# Editing a nanobody against a Planctomycetota GAF domain-containing protein

Target, a GAF domain-containing protein from a Planctomycetota bacterium: MSRDALVPSLPDDFREAWSLVVAGSHDRVEEVMSSLLSATGARAVGWWRRIGDELEQLSFRAVADMPQEVQLGFMAATGRVPLSRVDLGCVRAAAELRPVVAREDAGQRGLSGSASWLERFGASQSLALPIVRSGNVIGVVAIATADTFDERSPIWTTLAAIVAELSSE

Starting nanobody, numbered sequentially along the chain: QVQLQESGGGLVQPGGSLRLSCAASGSISSILLIGWYRQVPGKERELVATIFSNGMTRFADSARGRFTISRGNAKNTVYLQMNNLKPEDTAVYYCWSAEDADIDNGTWGQGTQVTVSS

In silico complex, binder last:
């Protein structure tokens, strides 16, 4: 159940939100994350920025039927995480400067943190993409979905377009 | 182990304000979040507001715009500022904290009554 012709303004909207974050305001963060959640049909979406040797969570949003304790638990666990926590897909994407996919076998691939959260989310796959400027990670955007998908999916290309926009100076 | 003590509840007229306090003691360095739930008799507890160790906050729809949550300078006290109170805000307010991602293992305070009545 892919979403063809997803929200075309979303990459620009994320750039505007990021400009505000850099200036010290999170006013548009929840809006753009809600749009991403709705447009992709994901069970959850997350956005982190890099601060020193850590990722700091800017937002996490999930479908309304995700248990509140799961949402609060994830926010607590990933609110600030060191880049050494490569058992989490969002961290590994930042640390290794590449897309990271986690699926049912994530624990066998050194992604035990992601495997645990996928189960609690009721999700089959996550995708984390690093935002990279001049060879340096500045953030990560990630989604978790009920169904699996690959790089040809509108979900992937939408997330990639957002990250490409944020990675351009 | 964490212990939580609420204070600041009371009787207030509609449109008034109250500030609830939650003082944490014990193993407070391990706290990942502190929040407020409320319970009307006969109903389940519902989330009101949460503040995380990284400073992020979450609010229930009924609280957004009227309530704020903050942490005191000593980091062992969390405040819920409730403005423009309405009769439907009448409830027992519970402080609650979690020390890991399995928040079902969290700690509850004893509760403080808030009554909004003309």
């Amino acid at each position: 159940m892919s979403r063809d012709a997803l929200v075309p303004s979303l990459p620009d909207d994320f750039r505007e939100a990021w400009s505000l974050v850099v200036a010290g305001s999170h006013d548009r963060v929840e809006e753009v994350m809600s749009s991403l959640l709705s447009a992709t049909g994901a069970r959850a979406v997350g956005w982190w920025r890099r601060i020193g040797d850590e990722l700091e969570q800017l937002s996490f949003r999930a479908v309304a039927d995700m248990p509140q304790e799961v949402q609060l638990g994830f926010m607590a666990a990933t609110g600030r995480v060191p880049l050494s926590r490569v058992d989490l897909g969002c961290v590994r994407a930042a640390a290794e400067l590449r897309p990271v996919v986690a699926r049912e076998d994530a624990g066998q691939r050194g992604l035990s943190g992601s495997a645990s959260w996928l189960e609690r989310f009721g999700a089959s796959q996550s995708l984390a993409l690093p935002i990279v400027r001049s060879g340096n990670v500045i953030g990560v955007v990630a989604i978790a979905t009920a169904d699996t998908f690959d790089e040809r999916s509108p979900i992937w290309t939408t997330l990639a377009a957002i990250v490409a926009e944020l990675s351009s100076e | 182990q964490v212990q939580l003590q609420e204070s600041g509840g009371g009787l207030v007229q509609p449109g008034g304000s109250l500030r609830l306090s939650c003082a944490a003691s014990g193993s407070i360095s391990s706290i990942l979040l502190i929040g407020w739930y409320r319970q009307v008799p006969g109903k389940e507890r519902e989330l009101v507001a949460t503040i995380f160790s990284n400073g992020m906050t979450r609010f229930a729809d009924s609280a957004r715009g009227r309530f704020t949550i903050s942490r005191g300078n000593a980091k062992n006290t969390v405040y819920l500022q409730m403005n423009n109170l309405k009769p439907e805000d009448t409830a027992v307010y519970y402080c609650w904290s979690a020390e890991d991602a399995d928040i079902d293992n969290g700690t509850w305070g004893q509760g403080t009554q808030v009554t909004v009545s003309s």

Every structure described here, and every gain, loss or lack of change in binding, was computed rather than measured.

## Trial 1: F52Y

F52Y was predicted to impair binding severely. In the starting binder, Phe52 of CDR2 lay against Leu72, Met75 and Ala76 on a target helix. Tyrosine added only a hydroxyl, yet no reliable pose emerged, perhaps because that polar group was costly to bury on a hydrophobic patch.

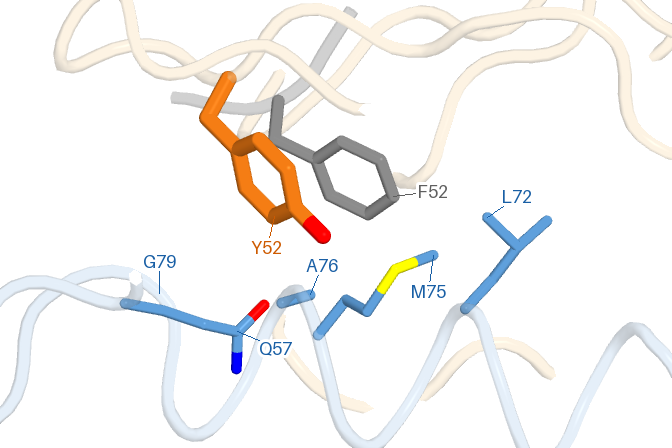
F52Y near target Leu72, Met75 and Ala76, with the old side chain gray, the new one orange and target residues blue. Here and below, any dashes link polar atoms that lie close in one sampled model; only those that persist from model to model count as bonds in the text.

## Trial 2: F52L

Predicted affinity decreased with F52L. Leucine reached target Met75 but lost Leu72 and Ala76, suggesting that it covered the patch less well than the ring. New contacts elsewhere, including a hydrogen bond from binder Arg58 to target Gln71, did not compensate.

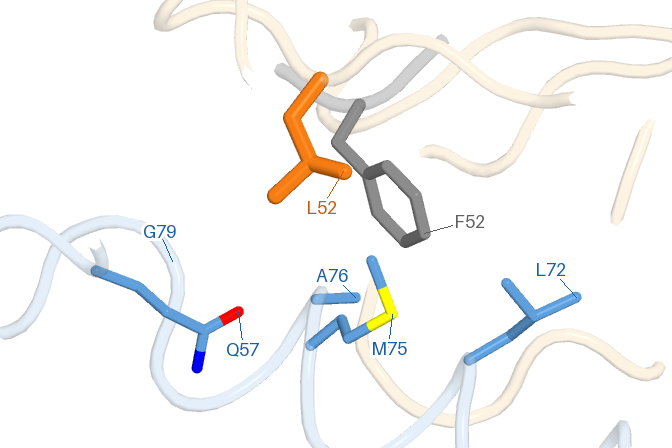
F52L beside target Leu72, Met75 and Ala76.

## Trial 3: L33W/F52I/N54Y

With L33W/F52I/N54Y, the modelled interaction got much weaker. Besides removing the Phe52 ring, the edits enlarged binder Leu33, which had grazed the helix, and Asn54, which had hydrogen-bonded to the backbone of target Gly79. The variant had no dependable pose, and no single edit could be blamed.

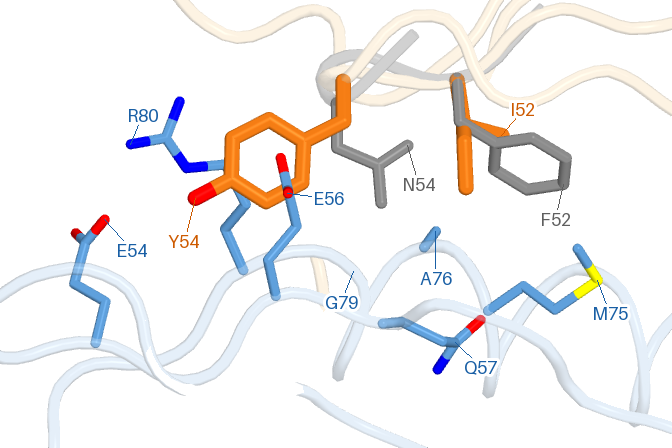
N54Y and F52I, overlaid on the earlier pose, near target Glu56, Met75 and Gly79.

## Trial 4: L33K

The CDR1 edit L33K was expected to reduce affinity sharply. Leu33 had only brushed target Leu72 and Ala76, but with lysine the binder could not be placed with confidence. A charge beside those nonpolar residues may have been unfavorable.

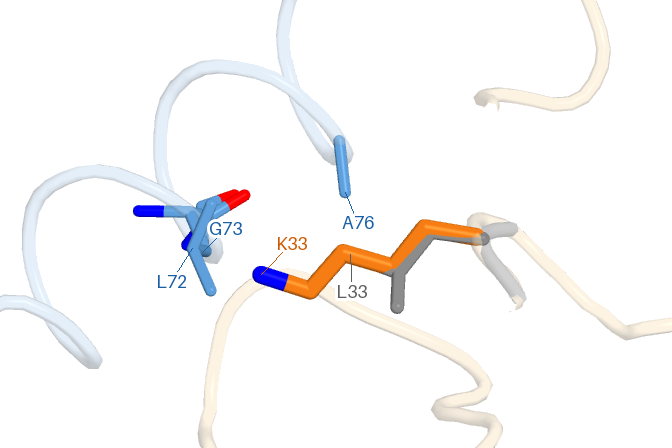
L33K, overlaid on the earlier pose, with target Leu72, Gly73 and Ala76.

## Trial 5: A101F

A101F was predicted to weaken binding greatly. Ala101 in CDR3 had nestled against target Gly73 and Trp117. No convincing complex formed with phenylalanine, possibly for lack of room.

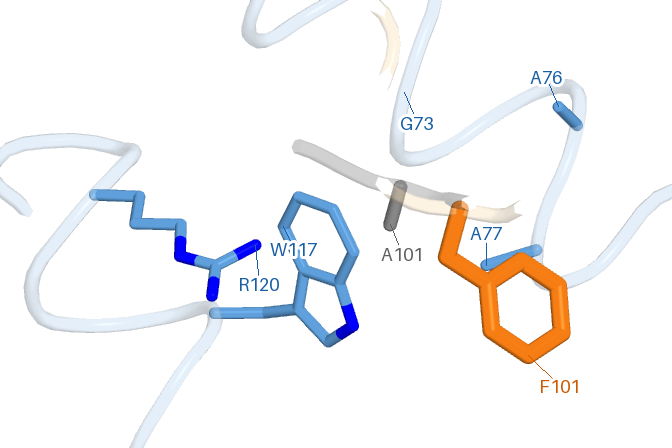
A101F near target Gly73 and Trp117.

## Trial 6: L32F/R58Q/I103F

Predicted affinity fell steeply with L32F/R58Q/I103F. Binder Leu32 had contacted target Ala76, Arg58 had hydrogen-bonded to the backbone of target Phe60, and Ile103 had rested on target Glu69 and Leu72. The new pose was too uncertain to show which change mattered.

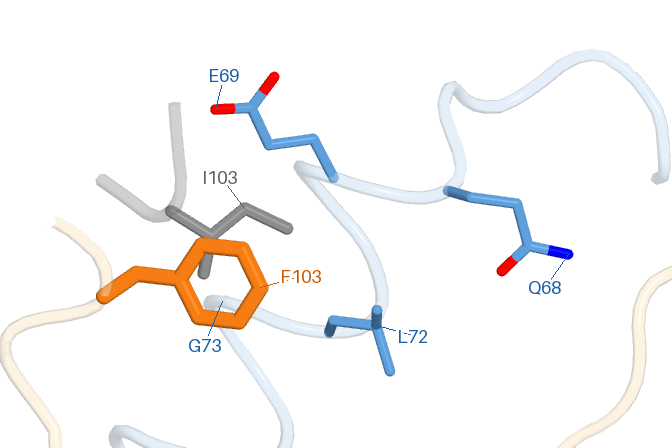
I103F beside target Glu69 and Leu72.

## Trial 7: L33F/N54D/A101P

L33F/N54D/A101P made the modelled interaction far weaker. The edits put a ring near target Leu72, a charge near target Gly79 and a rigid proline near target Trp117. Any could have been disruptive, but there was no trustworthy pose to inspect. The starting design remained the current lead.

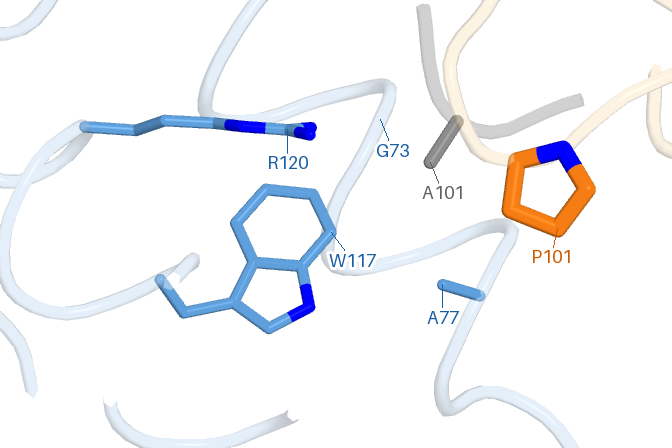
A101P, overlaid on the earlier pose, near target Gly73 and Trp117.

## Trial 8: R58Y/A101G/G106R

R58Y/A101G/G106R was predicted to improve binding, and the variant became the current lead. In CDR2, Tyr58 gave up arginine's bond to target Phe60 and lay against target Gln71 and Met75. In CDR3, Gly101 lost alanine's packing, while Arg106 formed a salt bridge with target Glu69 where glycine had made no lasting contact.

The binder's framework also gained hydrogen bonds, from Tyr37 to target Glu69 and from the Leu47 backbone to target Gln68, and Leu33 settled against target Ala76. Meanwhile, binder Asn54 lost target Gly79, and binder Phe52 eased off target Leu72. The new polar contacts plausibly outweighed these losses, though none of the edits was tested alone.

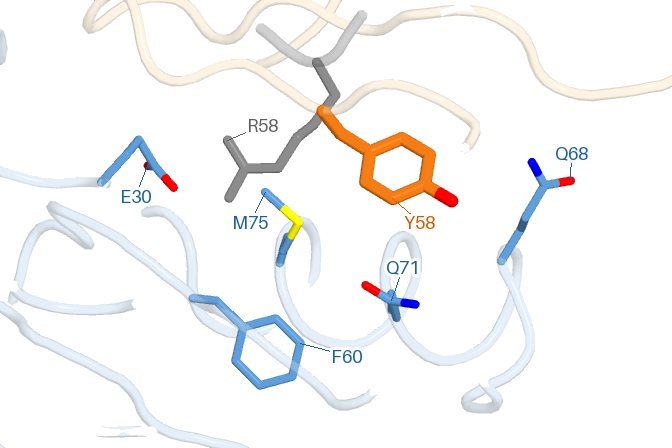
R58Y among target Phe60, Gln68, Gln71 and Met75.

## Trial 9: D100E

Predicted affinity increased with D100E, which was carried forward. Asp100 in CDR3 had had no stable partner, and the longer glutamate just reached target Ala76, while binder Leu33 lost its packing there. These small changes did not explain the gain.

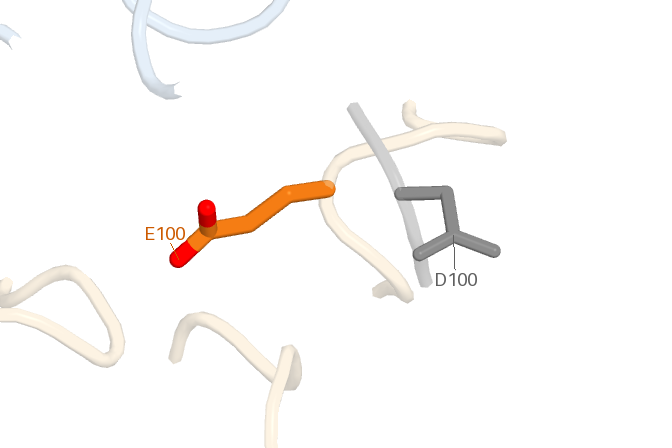
D100E, with no target residue close enough to draw.

## Trial 10: F52S/N54A/I103L

F52S/N54A/I103L was expected to reduce affinity greatly. In the current lead, Phe52 covered target Leu72, Met75 and Ala76, Asn54 met target Glu56 and hydrogen-bonded to the Gln57 backbone, and Ile103 rested on target Leu72. After the edits the pose shifted, leaving Ser52 and Leu103 with glancing contacts and Ala54 with no steady one. Lost packing was a likely cause.

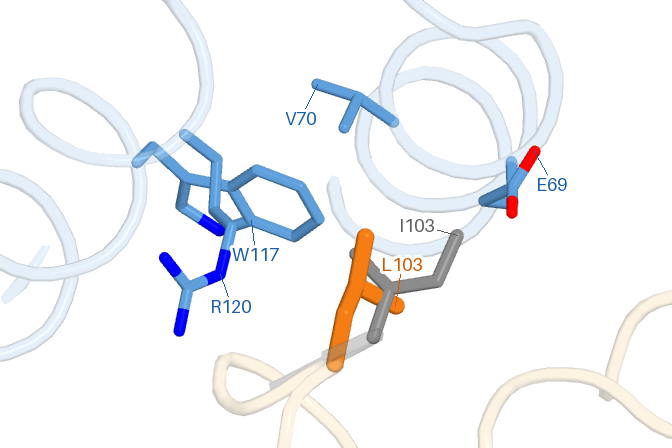
I103L, with the old binder overlaid on the new pose, near target Glu69, Val70, Trp117 and Arg120.

## Trial 11: I31W/F52Y/I103S

The modelled interaction got much weaker with I31W/F52Y/I103S. Ile31 in CDR1 had only skimmed target Arg80, whereas binder Phe52 and Ile103 had both engaged target Leu72. Making those two more polar may have hurt, but no reliable pose was available to check.

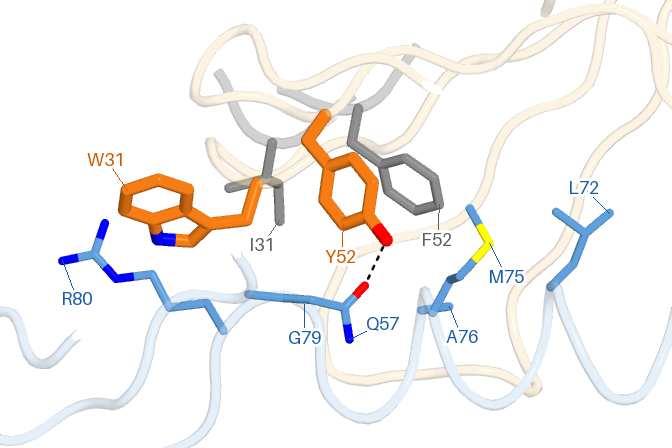
F52Y and I31W with target Leu72, Met75, Ala76 and Arg80.

## Trial 12: F52A/Y58F/I103Y

F52A/Y58F/I103Y was predicted to impair binding heavily. The binder adopted a different pose, in which Ala52 kept only target Leu72 and Phe58 touched target Gln68 without the hydrogen bond Tyr58 had made to it. Tyr103 bonded to the backbone of target Glu69 and leaned on target Val70 and Arg120, apparently a poor exchange.

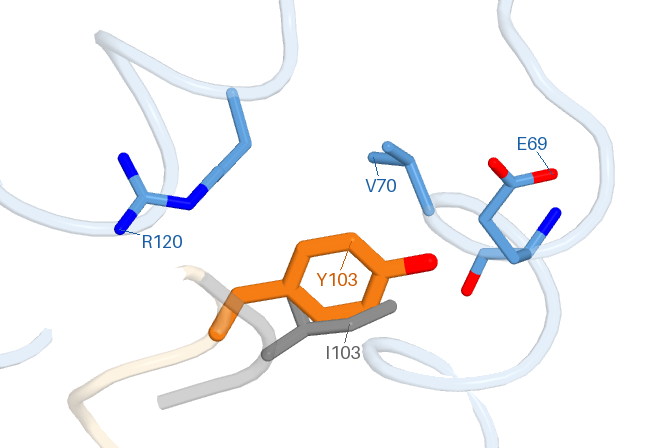
I103Y, with the old binder overlaid on the new pose, near target Glu69, Val70 and Arg120.

## Trial 13: F52L

Made this time on the current lead, F52L caused a large decrease in predicted affinity. Leucine scarcely reached target Met75 and Gly79. Binder Thr50 also lost target Leu72, and Tyr58 lost its bond to target Gln68, suggesting that the ring helped seat its neighbors.

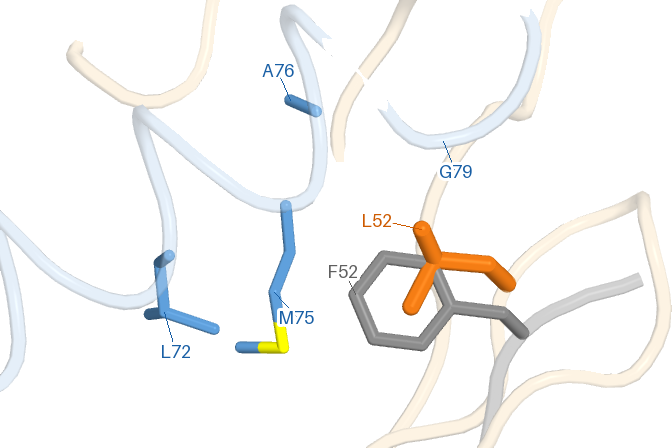
F52L near target Leu72, Met75, Ala76 and Gly79.

## Trial 14: T50L

T50L, in CDR2, was predicted to weaken binding drastically. Both threonine and leucine contacted target Leu72, so the contacts offered no explanation. The larger side chain may have crowded the interface.

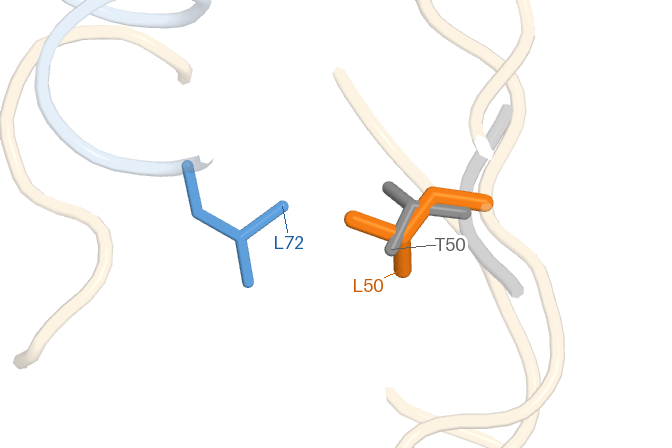
T50L beside target Leu72.

## Trial 15: F52V

With F52V, the modelled interaction became far weaker. Valine kept only a marginal contact with target Met75, and the bond from binder Tyr58 to target Gln68 disappeared. The side chain was probably too short to span the patch.

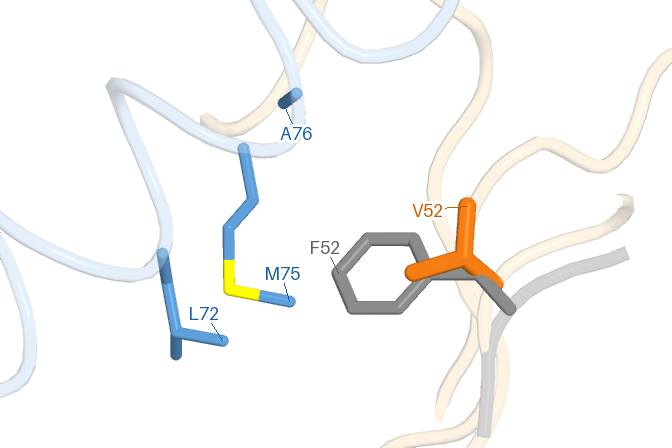
F52V facing target Leu72, Met75 and Ala76.

## Trial 16: E100I

E100I left predicted affinity essentially unchanged and was not kept. Isoleucine lost glutamate's faint contact with target Ala76, and binder Thr50 came away from target Leu72. The negative charge at binder position 100 therefore seemed dispensable.

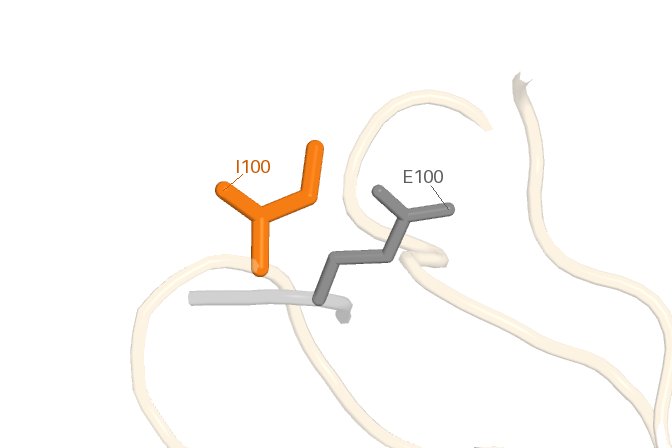
E100I, with no target residue near enough to show.

## Trial 17: N54T

N54T was expected to enhance affinity and was kept. Threonine preserved the contact with target Glu56 and traded the hydrogen bond to the target's Gln57 backbone for packing against target Arg80. Its compact, branched side chain may have fitted better between these charged strand residues.

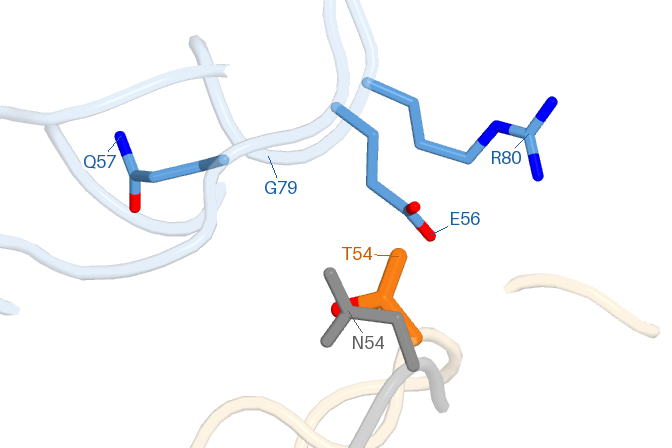
N54T among target Glu56, Gln57, Gly79 and Arg80.

## Final design: N54T/R58Y/D100E/A101G/G106R

The best design overall had a confidently modelled interface and was predicted to bind far more strongly than the starting nanobody.

Final sequence: QVQLQESGGGLVQPGGSLRLSCAASGSISSILLIGWYRQVPGKERELVATIFSTGMTYFADSARGRFTISRGNAKNTVYLQMNNLKPEDTAVYYCWSAEEGDIDNRTWGQGTQVTVSS

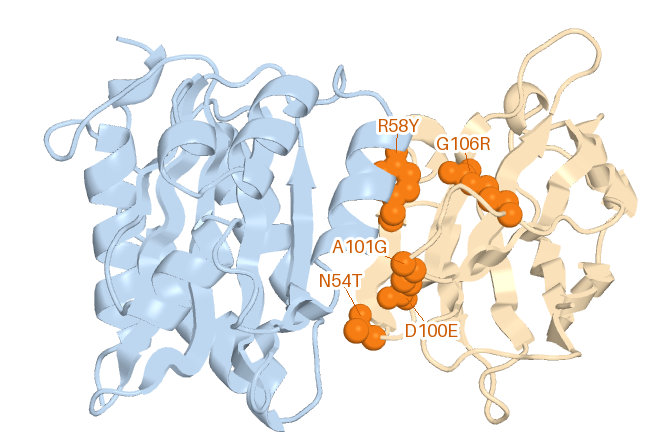
The final complex, with the target pale blue, the binder pale orange and side chains that differ from the start as orange spheres.

## What this target wants from a binder

The predictions favored close hydrophobic coverage of target Leu72, Met75 and Ala76. Binder Phe52 spanned this patch, and tyrosine, leucine and valine each did worse as single replacements. Around it, binder Leu47, Thr50, Trp96 and Ile103 met target Leu72, while binder Met56 linked target Met75 to the strand bearing Gln57 and Leu58.

At the polar margins, the favored binder offered Arg106 and Tyr37 to target Glu69, and Tyr58 and the Leu47 backbone to target Gln68. Tyr58 and Arg106 arrived together with Gly101, so their separate contributions remained unknown. Threonine was preferred to asparagine at binder position 54, and glutamate to aspartate at 100, where isoleucine did about as well as glutamate.

The predictions argued against replacing the binder's Phe52, putting lysine at 33, or adding bulk with leucine at 50 or phenylalanine at 101.